# Mutations in a minibinder against a DUF2284 domain-containing protein

The target was an archaeal DUF2284 domain-containing protein.

Target sequence: MRRELREEIDKLSSLARERGAEARQIAANDVVVAEWVRFKCRFGCKGYGKHMSCPPYAPAPADTRRLLTEYSTGLLLRFEGVPGHPDLKPEDIPLDFHPFLRDLILWVSSTVHFLEKTAFYDDFPKAFGFGAYPCIYCEHQHCVAEEYEGIVDESIRRLCRHMGLVRPSMEAAGIDVFSTAQNAGWDLHVIPCRDLEYGKIVHGNVVSIALVLIE

Starting binder sequence: MTVTYLKPEGDPDSDASAEIVKDDDGNFYLILDRGFFTLVFKLEGTDEEVEALARRALARLAAR

In silico complex, binder last:
Amino acid sequence: MRRELREEIDKLSSLARERGAEARQIAANDVVVAEWVRFKCRFGCKGYGKHMSCPPYAPAPADTRRLLTEYSTGLLLRFEGVPGHPDLKPEDIPLDFHPFLRDLILWVSSTVHFLEKTAFYDDFPKAFGFGAYPCIYCEHQHCVAEEYEGIVDESIRRLCRHMGLVRPSMEAAGIDVFSTAQNAGWDLHVIPCRDLEYGKIVHGNVVSIALVLIE
Amino acid sequence: MTVTYLKPEGDPDSDASAEIVKDDDGNFYLILDRGFFTLVFKLEGTDEEVEALARRALARLAAR
């Protein structure tokens, strides 16, 4: 790893920790992409087709794999708990958005955005982040994706009211969050199957994982 | 809204390109494109500062 890139990773790690996240450097080759992740989103996720950050608008797994070949490293982020709700357990969270999840989703997305922007201005313009949840920036309005009837291509991005802020989640881009976190050495355990499959982690708290690729 | 298109200097056949979009409120967006993926950033600064940032970012994107 180049000295400048190592120093940037250390800086971004410190900034993430100041925002309350855990951070670990991960080799780009340790980011796990799997086709089945998108099938789960297509057939089990209520957000499919409803957000610019979700399939089919999010990168396909093949494109995510190609993107990863242009990076040597990234920063994996772990957000533990729900802001304002320290006792909230994963089993108490419905599949749909909940008002108390708004602060969690914004905590993750704003941290990812801040690190990307910091890296960009530090002369790492390829920095690209993946969040943990569907976009909520249009809060009181439907996303333009719900009303879009045209061909899914790059031009639809210009219709987004929050174009510079929207990022896919890791899973929306075909990244296997559990396998990737395990490769980074995080002790994540699969919770016995219920209605909330990936959001139920045995460690008792809500855990959200995000990624920032840096080059 | 104005749009400025950029290609890497001396390489018109590069698959890398950039667009600077200035909306009616004066916000700048940089769209970096490699054909198979696109990166979008909101930038702050003067017209000259944003173009300089965009050209530097495009050069780094193209240098693969």

All structures and binding effects here are model predictions, and experiments might show otherwise.

## Trial 1: V40I and K42D

V40I and K42D, in binder strand 4, together scored above the starting design and became the current lead. I40 kept the backbone hydrogen bond to target R167 and the packing on M163, while trading R157 for G164. Binder D42 packed on target G164, which the lysine had only grazed, and binder T38 gained a backbone hydrogen bond to target R157. The strand may have seated better, although neither mutation was tested alone.

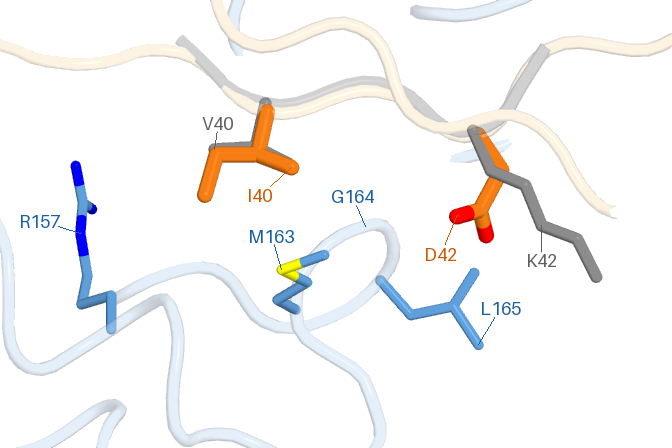
V40I and K42D, with old side chains in gray, new ones in orange, and target R157, M163, G164 and L165 in blue. Only one of the repeated predictions is pictured each time, with dashes for its possible hydrogen bonds; a bond that most other predictions lack is treated as absent in the text.

## Trial 2: F41Y

F41Y, also in strand 4, was expected to help and was kept. The ring still lay against target F120, but now also packed on E116 and A127 and hydrogen-bonded to the A127 backbone. Tyrosine's hydroxyl probably added a polar anchor while preserving aromatic packing, outweighing a lost contact between binder L61 and target K126.

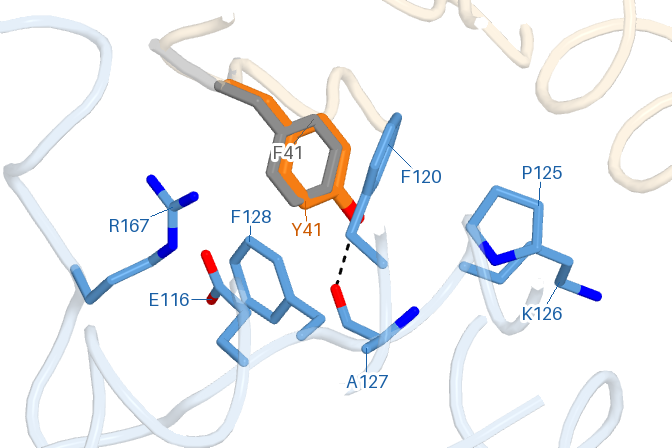
F41Y among target residues including E116, F120, P125 and A127.

## Trial 3: E44D, R56K and A57L

The loop mutation E44D, combined with R56K and A57L in the helix, scored far below the current lead and was dropped. Binder E44 and R56 had formed salt bridges with target K117 and D123, respectively, and binder A57 had rested on target F120 and P125. Leucine may have crowded the alanine's site, but the variant could not be placed reliably, leaving the cause unresolved.

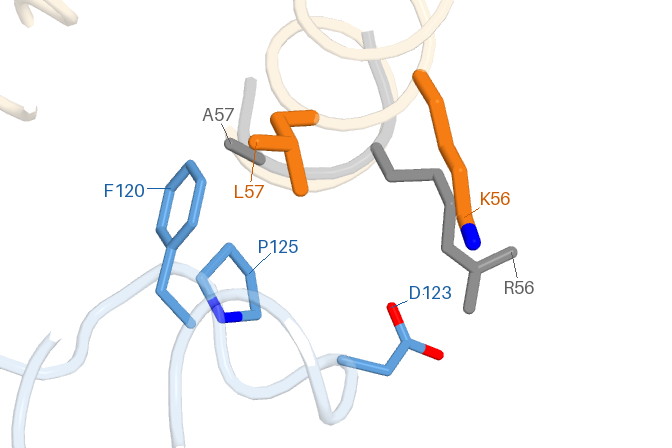
A57L and R56K beside target F120, D123 and P125.

## Trial 4: E44D, L53T and R64Q

With E44D, helix mutation L53T and C-terminal R64Q, the binder scored above the current lead and replaced it. D44 preserved the salt bridge to target K117 and the backbone hydrogen bond to Y121, while binder T53 still packed on target F120 and Y121.

Binder R64 had only brushed the target, whereas Q64 hydrogen-bonded to target K126 and the E215 backbone. Removing a positive charge near a lysine plausibly contributed, though packing also shifted around binder I31, F36 and F37. The result suggested that E44D alone did not account for trial 3.

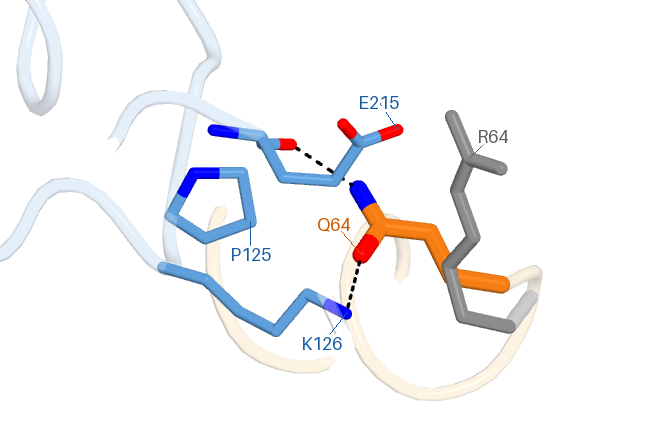
R64Q near target P125, K126 and E215, with the old binder overlaid on the new pose.

## Trial 5: I40V, Y41F and Q64R

Restoring three starting residues through I40V, Y41F and Q64R was expected to hurt greatly, so the current lead stood. V40 lost its packing on target R157. Binder F41 retained its packing but, lacking the hydroxyl, lost hydrogen bonds to the backbone of target P125 and A127. Binder R64 gave up glutamine's hydrogen bonds and approached the like-charged target R2. These losses were consistent with the earlier gains, but their shares could not be separated.

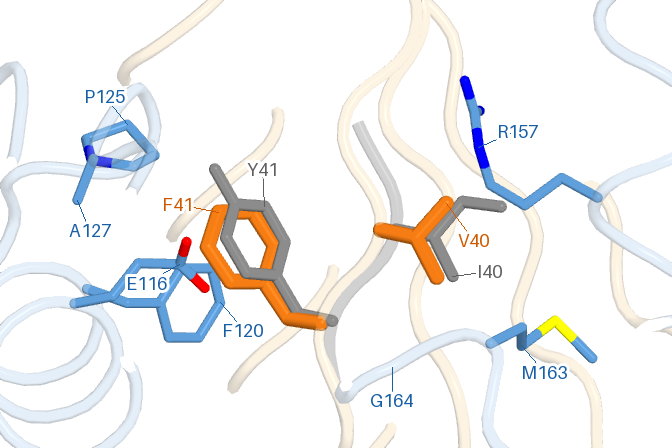
Y41F and I40V with target residues including F120, P125, A127, R157 and M163.

## Trial 6: L30R, L43Y and Q64F

The combination of L30R, L43Y and Q64F scored far below the current lead and was discarded. Binder L30, in strand 3, and L43, in a loop, had both packed on target F120. Charge or extra bulk could have disrupted that hydrophobic patch, and phenylalanine could not supply the side-chain hydrogen bonds of binder Q64. No dependable bound structure emerged to check these explanations.

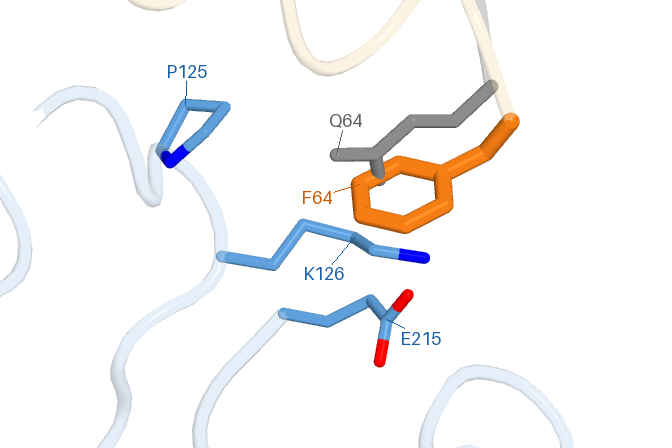
Q64F near target P125, K126 and E215, with the variant overlaid on the earlier pose.

## Trial 7: I40V, D42K and D44K

I40V, D42K and D44K, along strand 4 and the following loop, were expected to hurt severely and were not retained. The binding geometry became uncertain. Previously, binder I40 had packed on target R157 and M163, and binder D42 on target G164. Binder D44 had paired with target K117, so repulsion between lysines was one plausible contributor.

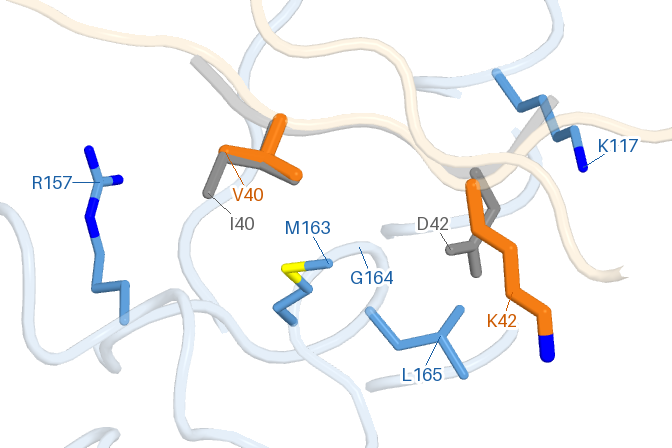
I40V and D42K overlaid on the earlier pose, near target residues including K117, M163 and G164.

## Trial 8: M1P, F37L and L61F

A variant carrying M1P, F37L and L61F scored above the current lead and was carried forward. Binder position 1 made no consistent target contact before or after. In strand 4, L37 kept its packing on target E70 but lost L67, while F61 in the helix packed on target K126 as leucine had. Binder Q64 lost its hydrogen bond to that lysine. The contacts did not explain the gain.

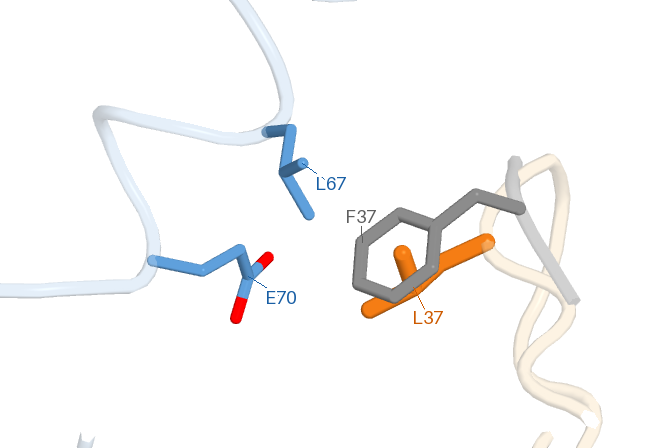
F37L beside target L67 and E70.

## Trial 9: F36R, R56A and Q64G

Together, F36R, R56A and Q64G scored far below the current lead, which stayed in place. At binder loop position 36, packing on target R66 gave way to two neighboring positive charges. Binder A56 lost the salt bridge to target D123, and binder G64 made a backbone hydrogen bond to target K126 but lost the bond to E215. A new salt bridge from binder R60 to target D123 apparently did not compensate.

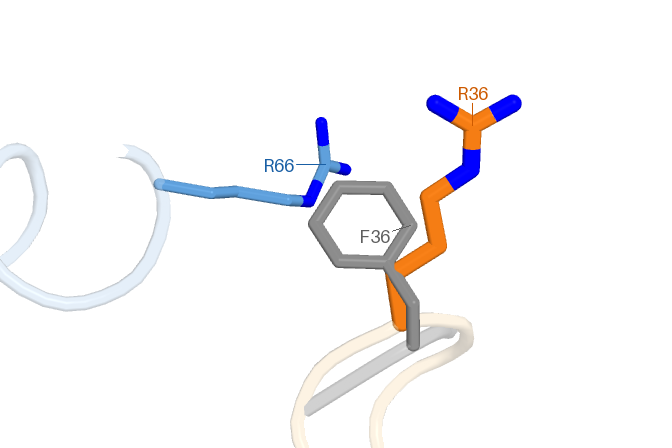
F36R beside target R66.

## Trial 10: T53F

On its own, T53F was expected to hurt greatly and was rejected. Threonine at this helix position had contacted target F120 and Y121, whereas phenylalanine reached only Y121, and binder R56 stopped packing on target D123. Since both leucine and threonine had fitted against the aromatic pair, the larger, rigid ring probably had an unsuitable shape.

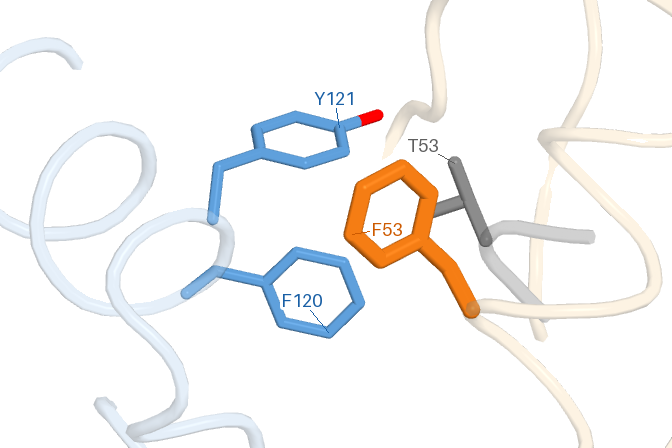
T53F beside target F120 and Y121.

## Trial 11: R56E

The helix mutation R56E scored far below the current lead and was not kept. Arginine had packed on target D123 and formed a salt bridge with it, while glutamate put a negative charge beside that aspartate. Exchanging attraction for repulsion was the likeliest cause.

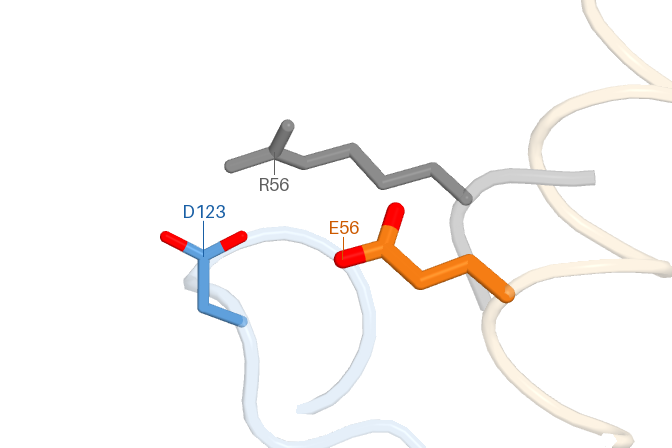
R56E beside target D123.

## Trial 12: E19R and F36D

E19R in strand 2, paired with F36D, was expected to hurt, and the current lead remained. Binder D36 gained a salt bridge to target R66. Binder position 19, however, lost its salt bridge to target R158 and presented a like charge instead, and binder T38 lost its backbone hydrogen bond to target R157. The losses seemingly outweighed the new ion pair, whose own value remained unknown.

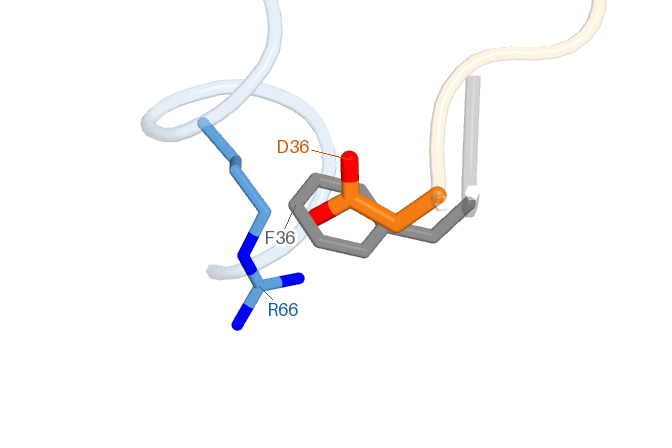
F36D beside target R66.

## Trial 13: L32R and Y41E

With L32R in strand 3 and Y41E in strand 4, the binder scored far below the current lead and was set aside. Position 32 made only glancing contact either way. E41 lost tyrosine's packing on target E116 and F120 and its hydrogen bonds to the target backbone. The binder shifted, and its residues 37 to 39 also lost contacts. Replacing the ring with an acid near target E116 may have unseated the strand, though L32R could have contributed.

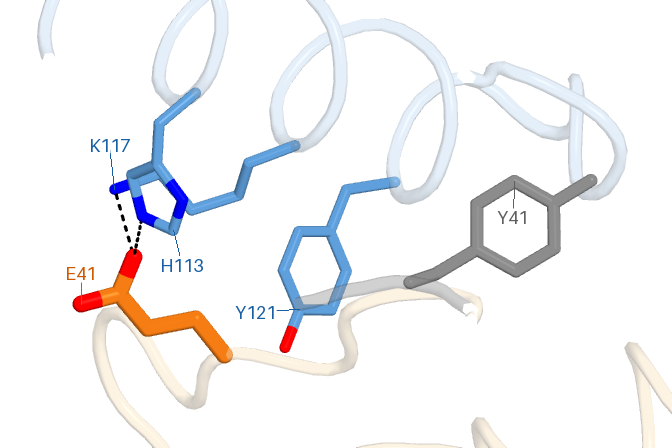
Y41E near target H113, K117 and Y121, with the old binder overlaid on the new pose.

## Trial 14: L37W

L37W scored about level with the current lead and was not adopted. Tryptophan packed on target L67 instead of E70, and binder I31 gained contact with target R158. This strand 4 position appeared to tolerate hydrophobic side chains of several sizes without rewarding bulk.

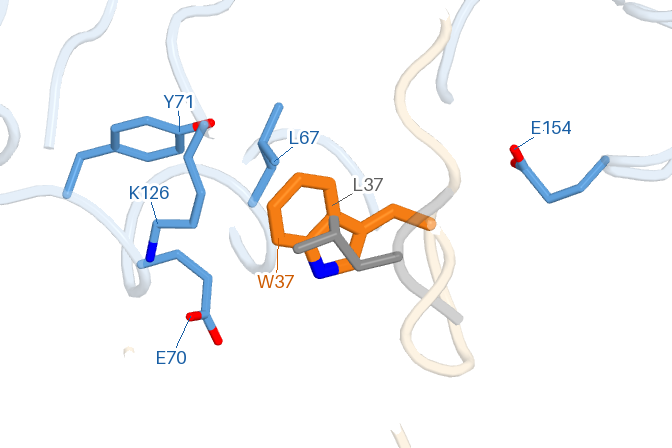
L37W among target L67, E70, Y71, K126 and E154.

## Trial 15: Y29N and D33E

Y29N and D33E, both in strand 3, were expected to help and were kept. N29 retained packing on target M163 and added a hydrogen bond to the G164 backbone. Binder D33 had lacked a stable partner, but the longer E33 formed a salt bridge with target R158. Binder I31 also packed on that arginine, and binder D42 paired with target K117. The added polar contacts plausibly explained the joint gain.

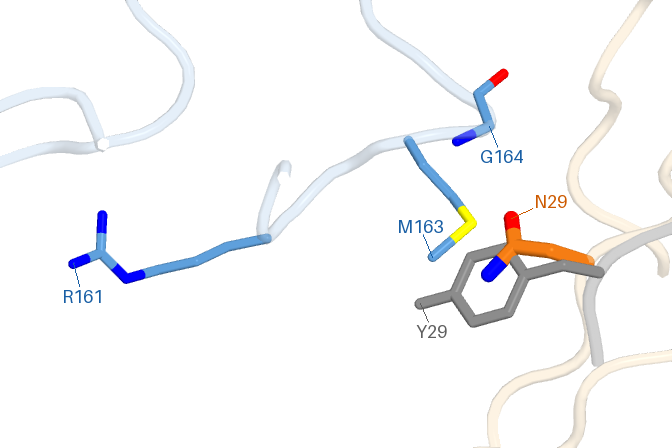
Y29N beside target R161, M163 and G164.

## The final design and what the predictions favored

The design from trial 15 was the best overall and scored far above the start, with a confidently predicted interface. It carried M1P, Y29N, D33E, F37L, V40I, F41Y, K42D, E44D, L53T, L61F and R64Q.

Final binder sequence: PTVTYLKPEGDPDSDASAEIVKDDDGNFNLILERGFLTLIYDLDGTDEEVEATARRALARFAAQ

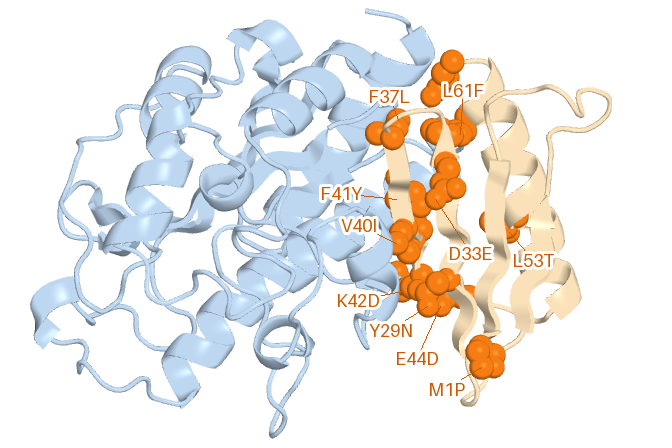
The final complex, with the target in pale blue, the binder in pale orange and side chains that differ from the start as orange spheres.

The predictions favored a binder that surrounded target F120 with L30, Y41, L43, T53 and A57, while its T38 and I40 made backbone hydrogen bonds to target R157 and R167. Single mutations gave the clearest preferences: tyrosine at 41 for combined packing and hydrogen bonding, threonine over a bulky ring at 53, and arginine over an acid at 56, facing target D123.

Combined mutations suggested acids at binder positions 19 and 33 for target R158, acids at 42 and 44 for target K117, and neutral hydrogen-bonding side chains at 29 and 64. Position 37 accepted varied hydrophobic residues. The predictions disfavored reversing the charges in these salt bridges, and also variants that put arginine opposite target R66 or brought charge or excess bulk into the packing around target F120.